Editing a minibinder against a bacterial nucleotidyl transferase domain protein

The starting design is a helical minibinder of 73 residues that lays its first two helices, and the loop between them, against a bacterial polymerase nucleotidyl transferase domain-containing protein. Every structure and outcome here comes from computational prediction, with no measured affinity behind it.

Target sequence: MIGKRRTSSKAPVARWYRGADIPMRLIRRFARQVAERFHPDKIVLFGSYAYGTPHADSDVDILVIMPARNQLDQAVKIELACDPPFPLDIIVRTPHNMEWQLAEGASFLTEIMTKAKVLYEKKHSGVGTQSRKRLPARRRHRPEKRTIS

Starting binder sequence: MSEEDERQARINAAVLKRKIAEARARGSRESYRKARRYAKEYLAELRGTGNPKFDPIIRIVEEQLAEGERALR

Structure prediction before any mutation:
């Protein structure tokens, strides 16, 4: 009975999915939204939701690998555009930055890539065309309708 | 150019406020730790510009970071 949030409680807070039992379907739906809007190279799930033991204190941890001029700015843009209904921790790394940090021995990213669950990986251009476009050569006989000339 | 950077900085600060508010509503130490990491990285970026136009945003980020630190203690 608190007169706290009354008629003007248009909190901009997204609706929370309560508890730690966020279905994988919601997480995969989020990944599809990101893929459709931002076309990343890869999206992976890590942390307790990937490892199978989330609890009420857990966030959904996502790494997005994609080109970006500023990795932190890009992560913010993705979160705002897709606005998932669950607690999210999202990290963006460019492919170059990933390669450099892994070569330098960054243990955090190495562990992620060893244990992660892949939610999306970009398909290469070969998928968008028939693998074998034997377009009919139209079997052009000599055009019998008219003589050549 | 710096106008677009200022706009992005305000957006980033608003997202940080949202992350802190969400961590507070849930009572989640994990969420607070992640928001703190975000805040520290963002502060370093803003301070590295040396641009005083970001001072109001820096204050907002510092305030949010202080809340996260308090909550984790």
């Amino acid at each position: 009975m608190i007169g706290k949030r009354r008629t003007s409680s248009k909190a901009p807070v997204a609706r929370w999915y309560r508890g730690a039992d966020i279905p994988m379907r919601l997480i995969r739906r989020f990944a599809r939204q990101v893929a459709e809007r931002f076309h990343p190279d890869k999206i992976v799930l890590f942390g307790s939701y990937a490892y199978g033991t989330p609890h009420a204190d857990s966030d959904v941890d996502i790494l997005v690998i994609m080109p970006a001029r500023n990795q932190l700015d890009q992560a913010v843009k993705i979160e705002l555009a897709c606005d998932p209904p669950f607690p999210l921790d999202i990290i963006v790394r460019t492919p170059h930055n990933m390669e450099w940090q892994l070569a330098e021995g960054a243990s955090f990213l190495t562990e992620i890539m060893t244990k992660a669950k892949v939610l999306y990986e970009k398909k290469h251009s070969g998928v968008g065309t028939q693998s074998r476009k034997r377009l009919p050569a139209r079997r052009r006989h000599r055009p019998e309708k008219r003589t050549i000339s | 150019m710096s106008e677009e950077d200022e706009r992005q900085a305000r957006i980033n600060a608003a997202v940080l406020k949202r992350k802190i508010a969400e961590a507070r509503a849930r009572g989640s130490r994990e969420s607070y730790r992640k928001a703190r990491r975000y805040a520290k990285e963002y502060l370093a970026e803003l301070r590295g510009t040396g641009n005083p136009k970001f001072d109001p945003i820096i204050r907002i980020v510092e305030e949010q970071l202080a809340e996260g630190e308090r909550a984790l203690r």

One end of the site is a target helix. From the binder's first helix, Q8 rests against target D73, N12 hydrogen bonds to that aspartate, V15 lies against target V76 and L80, and K19 forms a salt bridge with target E79. From the second helix, Y38 covers target L72 and V76, Y42 also meets target L72, and E45 hydrogen bonds to target N70.

The other end is an acidic target loop. Binder R26 pairs with target D59, binder S28 hydrogen bonds to target D57, and binder K34 bridges target D59 and D61. Binder E30 bonds to target D57 through its backbone, with its negative side chain close to these aspartates.

Each step edits the current lead, the best binder so far.

Step 1. What happens when Q8W, N12W and R26W put tryptophans along the first helix?

Result: The variant ranks far lower than the start. The original residues hold both ends of the site, with binder Q8 and N12 at target D73 and binder R26 at target S58, D59 and P87. The variant cannot be placed reliably, so its contacts are unknown. Added bulk and the lost salt bridge are both plausible causes.

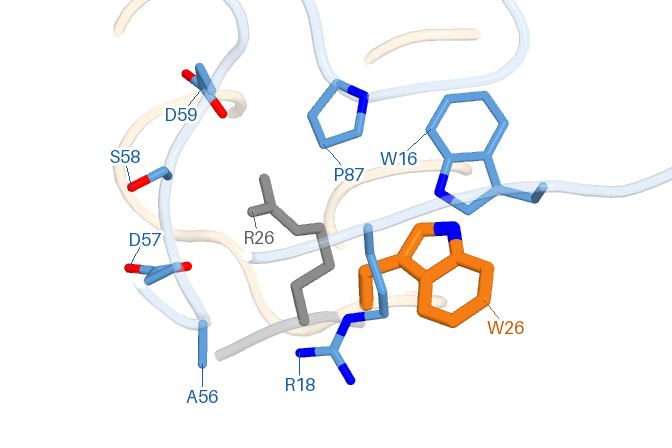
R26W beside target S58, D59 and P87, with the old side chain gray, the new one orange and target residues blue. These views use one predicted model apiece and draw its polar contacts as dashes; the description keeps to bonds found in a majority of the models.

Step 2. How does the design respond to Q8A, R29E and Y38F?

Result: The modelled interaction gets weaker. Binder F38 keeps the tyrosine's packing against target L72 and V76, but A8 only grazes target D73. Binder R29 brushes target D57, whereas E29 has no lasting contact. Reduced packing or extra negative charge near the acidic loop may be responsible, though the edits cannot be separated.

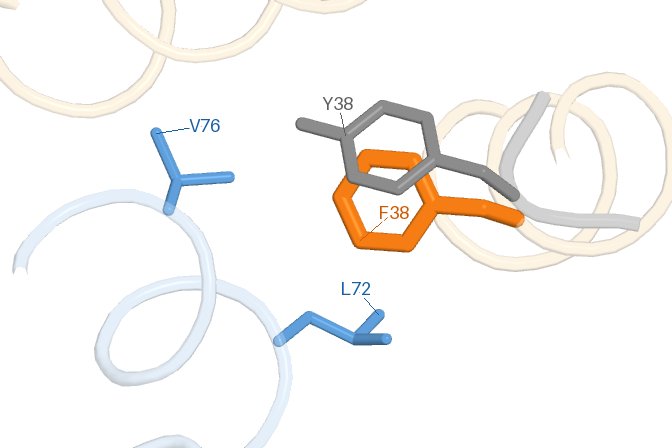
Y38F beside target L72 and V76.

Step 3. What about R29Y, E30N and S31Y, at the beginning of the second helix?

Result: This set is predicted to be strongly deleterious, and no dependable binding pose emerges. Removing the charge of binder E30 might ease repulsion from target D57, D59 and D61, and binder R29 and S31 touch that loop only lightly. The old contacts therefore explain little, although the tyrosines may crowd the loop.

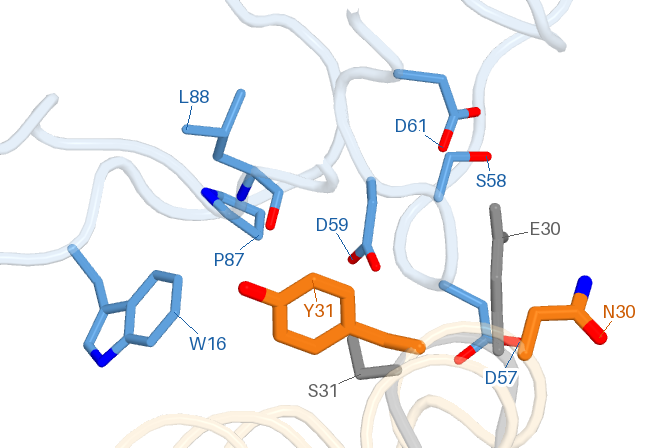
E30N and S31Y overlaid on the earlier pose, near target D57, S58, D59 and D61.

Step 4. Where do N12L, E45K and K53A, one in each helix, take the design?

Result: It ranks much lower, with its position on the target uncertain. The edits replace the side chains that hydrogen bond to target D73 and N70, while binder K53 has no regular partner. A lysine near target D73 looks attractive by charge alone, but may be a poor substitute for glutamate at target N70.

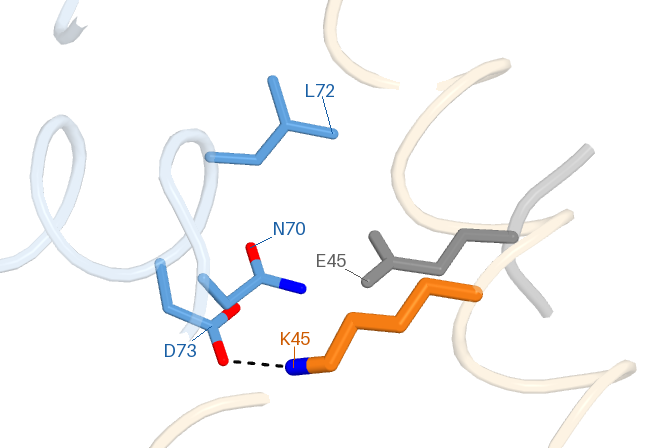
E45K beside target N70, L72 and D73.

Step 5. What follows from G27L in the loop, with K34R and E41D in the second helix?

Result: The modelled interaction gets far weaker, although every charge is preserved. Binder K34 pairs with target D59 and D61, E41 skims target L72, and G27 has no stable contact. With no trustworthy pose, the cause is open: arginine may fit the aspartates differently, or the loop may need glycine's flexibility.

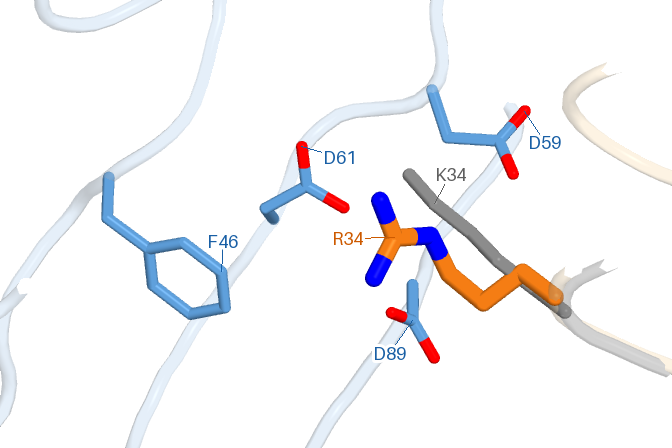
K34R overlaid on the earlier pose, near target D59, D61 and D89.

Step 6. Suppose the second helix takes Y38R, A39L and Y42L. Which way does the ranking move?

Result: The variant ranks higher and becomes the current lead, carrying all three edits forward. Where binder Y38 lay against target L72 and V76, R38 forms a salt bridge with target D89. Binder L42 preserves the packing on target L72, and L39 makes no consistent target contact. Elsewhere, binder K19 gains a hydrogen bond to the backbone of target L88. Adding a positive partner for an acidic strand while keeping the hydrophobic patch covered is a likely explanation, but credit belongs to the set.

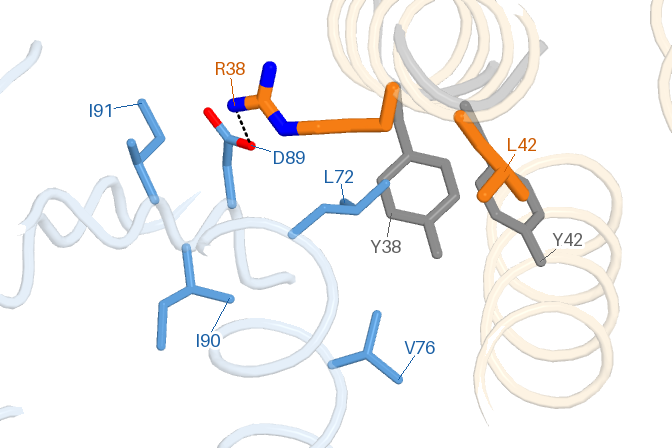
Y38R and Y42L beside target L72, V76 and D89.

Step 7. How does this lead fare with N12V, K19F and K34H?

Result: The combination is predicted to be highly deleterious and yields no reliable placement. In the lead, binder N12 meets target D73 and V76, K19 engages target E79 and L88, and K34 now bridges target D59, D61 and D89. Phenylalanine is uncharged and histidine mostly so, making the lost salt bridges reasonable suspects.

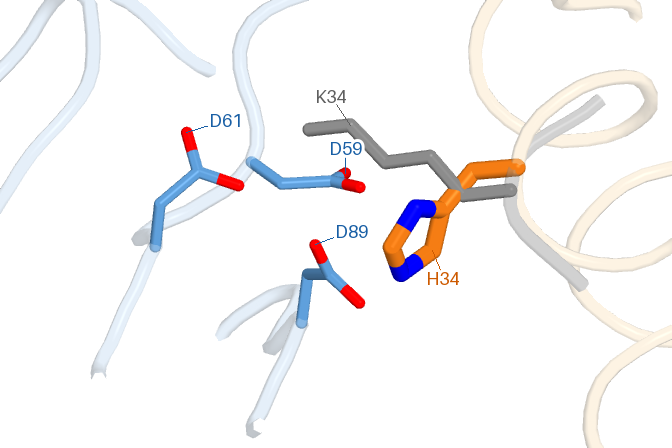
K34H overlaid on the earlier pose, near target D59, D61 and D89.

Step 8. And if K34H comes with just E22N?

Result: This pair ranks far lower too, without a settled pose. Binder E22 has no persistent target contact, which points toward the loss of K34 from among the target's aspartates. Histidine probably lacks the reach and charge to replace it, though an effect of E22N is not excluded.

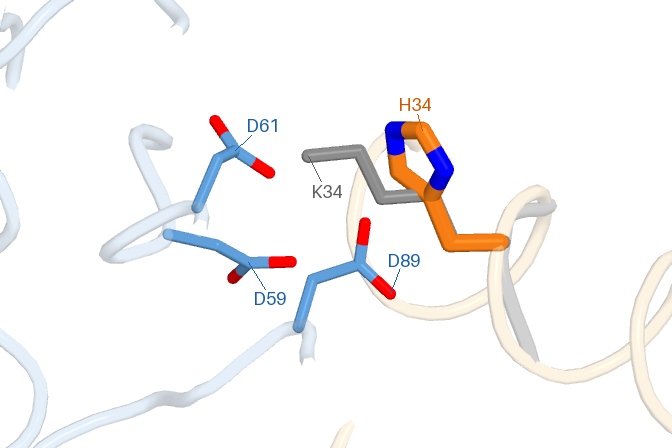
Target D59, D61 and D89 around K34H, superimposed on the earlier pose.

Step 9. What do the tyrosines of R26Y and K34Y do at the acidic loop?

Result: The modelled interaction becomes much weaker, and the docking is unresolved. Both original binder residues form salt bridges with target D59, and K34 also serves target D61 and D89. Tyrosine can donate a hydrogen bond, but lacks the positive charge this cluster appears to favor.

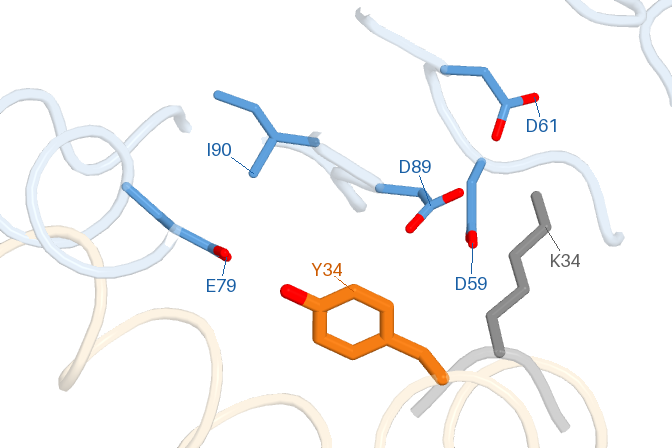
K34Y overlaid on the earlier pose, near target D59, D61 and D89.

Step 10. What is the effect of K19V, E30D and R38E together?

Result: The design ranks far below the lead and finds no convincing pose. Binder E30 has no steady partner in the lead, but K19 and R38 pair with target E79 and D89. Valine cannot make the first salt bridge, and glutamate would be expected to turn the second into a repulsion.

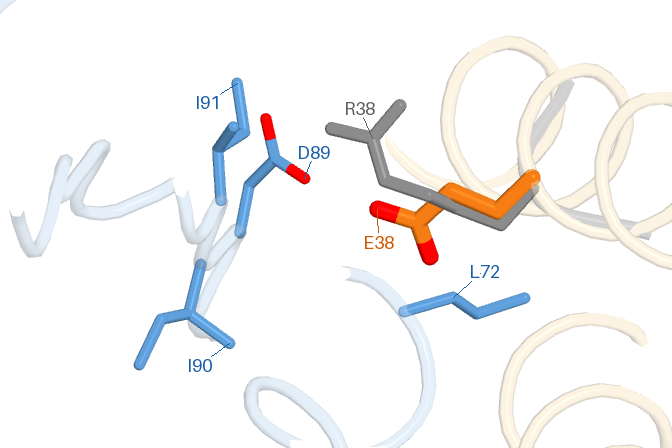
R38E overlaid on the earlier pose, near target L72 and D89.

Step 11. How do V15E and R26F in the first helix compare with the lead?

Result: They are predicted to be severely deleterious, leaving the complex poorly defined. Binder V15 sits against target V76 and L80, where burying a charge would probably be costly. Phenylalanine at binder position 26 might still lean on target P87, but cannot keep the salt bridge to target D59.

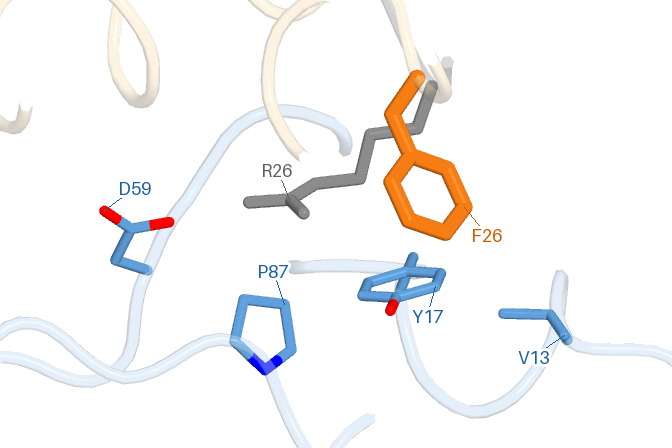
R26F overlaid on the earlier pose, near target D59 and P87.

Step 12. What if R26Y and E45R change opposite ends of the interface?

Result: The variant ranks much lower, and its contacts cannot be assigned. Binder R26 gives up its charge pairing with target D59, and binder E45, the partner of target N70, is replaced. Any relief of the repulsion between that glutamate and target D73 is apparently too little to compensate.

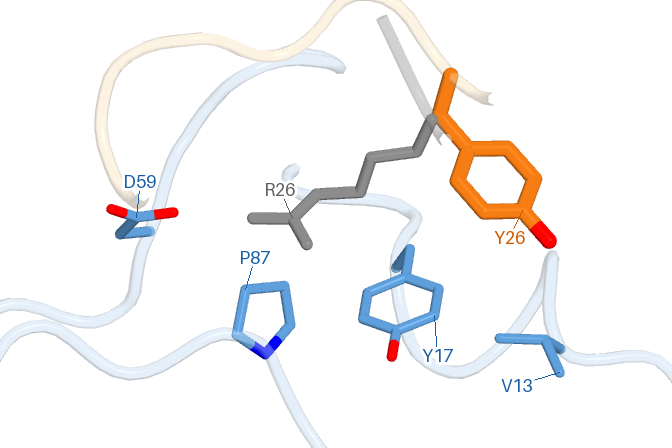
R26Y overlaid on the earlier pose, near target D59 and P87.

Step 13. What comes of N12V and L16M, a turn apart on the first helix?

Result: The modelled interaction gets stronger, and both edits pass into the current lead. Binder V12 trades the hydrogen bond to target D73 for packing across target L72, D73 and V76. Binder M16 just reaches target V76, where L16 had no regular contact. Binder S28 also gains a hydrogen bond to the backbone of target D57, and R38 settles against target L72.

A compact nonpolar side chain seems to suit this face of the target helix, though neither edit is tested alone. N12V also appears in step 7, which strengthens the suspicion that the lysine edits drive the loss there.

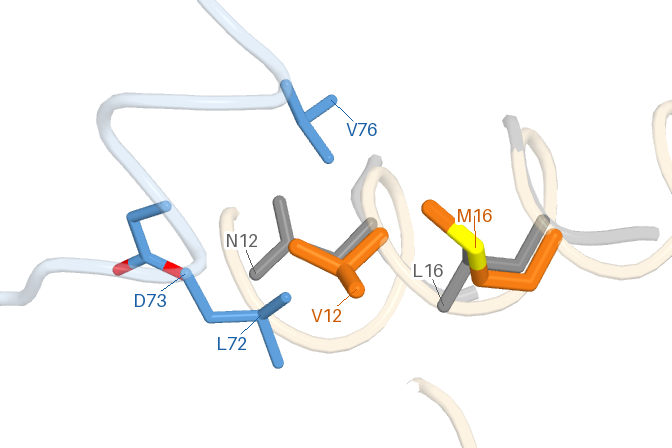
N12V and L16M beside target L72, D73 and V76.

Step 14. How does the updated lead take Q8R, E22R and E45Y?

Result: It ranks far lower, with no credible arrangement on the target. In the lead, binder Q8 rests on target D73, E22 grazes target W16, and E45 hydrogen bonds to target N70. A bulky tyrosine may disrupt that bond, but this step alone cannot assign blame.

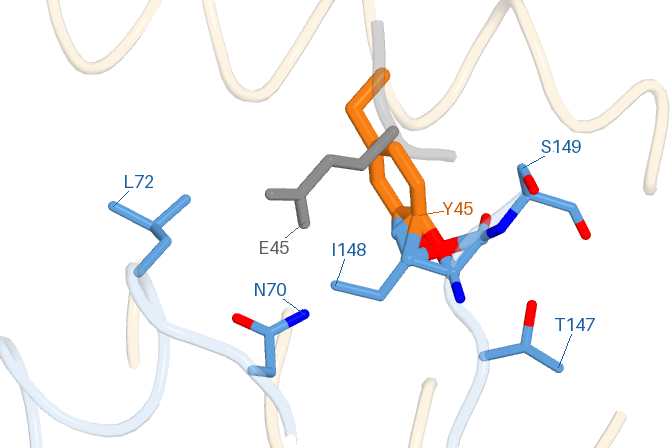
E45Y beside target N70 and L72.

Step 15. What about pairing E45Y with R26W?

Result: A strongly deleterious effect is predicted, and the pose is again uncertain. Aromatic rings replace the binder's charged partners for target N70 and D59, plausibly loosening both ends of the interface at once.

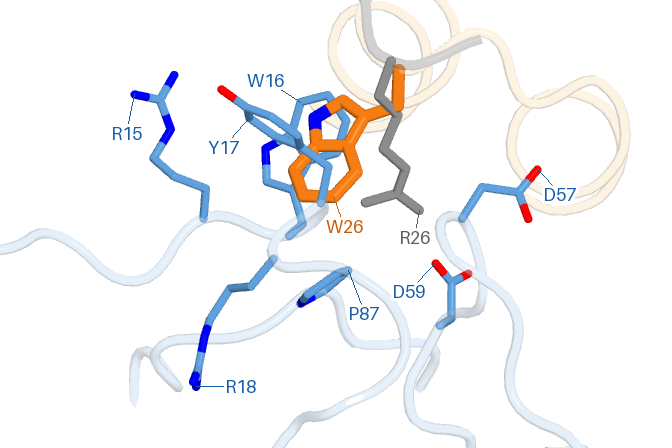
R26W overlaid on the earlier pose, near target W16, D59 and P87.

Step 16. Where does a design with M16Y, S28Q and R38L land?

Result: It ranks far lower and cannot be docked with confidence. Leucine could retain binder R38's packing against target L72, but not its salt bridge to target D89. Glutamine may be too long for binder S28's place at target D57, and tyrosine adds bulk where binder M16 lightly meets target V76.

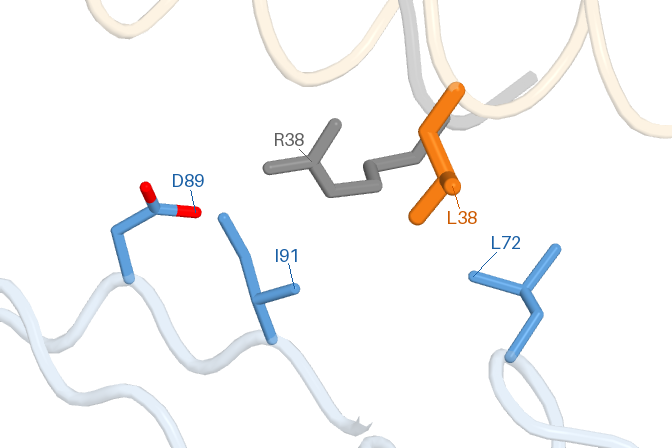
R38L overlaid on the earlier pose, near target L72, D89 and I91.

Step 17. What do Q8R and E22R do when binder E45 stays in place?

Result: The modelled interaction gets weaker. Binder R22 lies more fully against target W16 than E22 did, and R8 still meets target D73. However, R8 also approaches the positive charges of target R69 and K77, and binder S28 loses its packing on target D57. These costs may outweigh the new contact. Step 14 differs only by E45Y and fares much worse, so that edit is predicted to be deleterious in this setting.

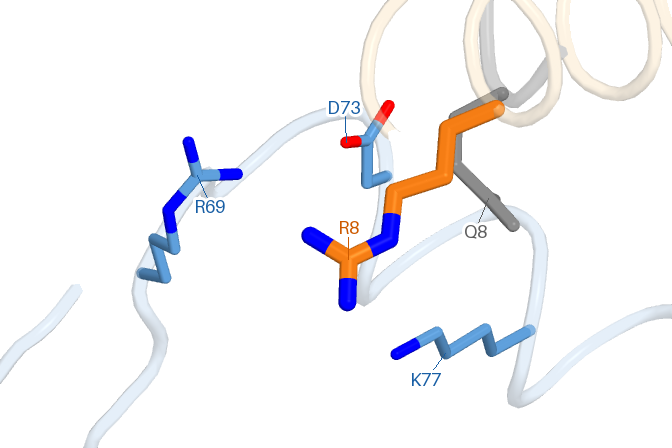
Q8R beside target R69, D73 and K77.

The best design overall is the lead from step 13, carrying N12V, L16M, Y38R, A39L and Y42L. It ranks far higher than the start, and its interface is predicted with confidence.

Final binder sequence: MSEEDERQARIVAAVMKRKIAEARARGSRESYRKARRRLKELLAELRGTGNPKFDPIIRIVEEQLAEGERALR

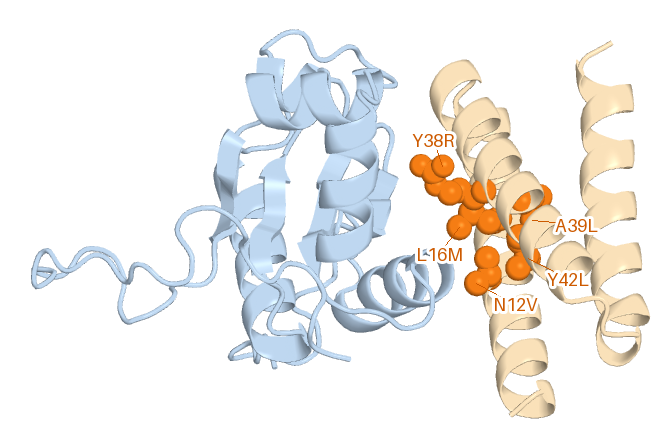
The whole final complex, with the target pale blue, the binder pale orange and side chains that differ from the start as orange spheres.

What, then, does this target want from a binder? The predictions favor positive side chains facing its acidic surface: binder K19 at target E79, R26 at target D59, K34 among target D59, D61 and D89, and R38 at target D89. Beside these, they favor aliphatic residues, binder V12, V15 and L42, over the patch formed by target L72, V76 and L80. Polar residues complete the edges, with binder S28 and S31 hydrogen bonding to target D57 and D59, Q8 resting on target D73, and E45 bonding to target N70.

The predictions disfavor designs that replace those positive residues with aromatic, nonpolar or acidic ones, and even arginine at binder position 34 deserves caution. They also argue against a charge at binder position 15, arginine at position 8 near the target's basic residues, and tyrosine or a positive residue at position 45. Because the edits come in groups, most of these preferences for single positions remain inferences.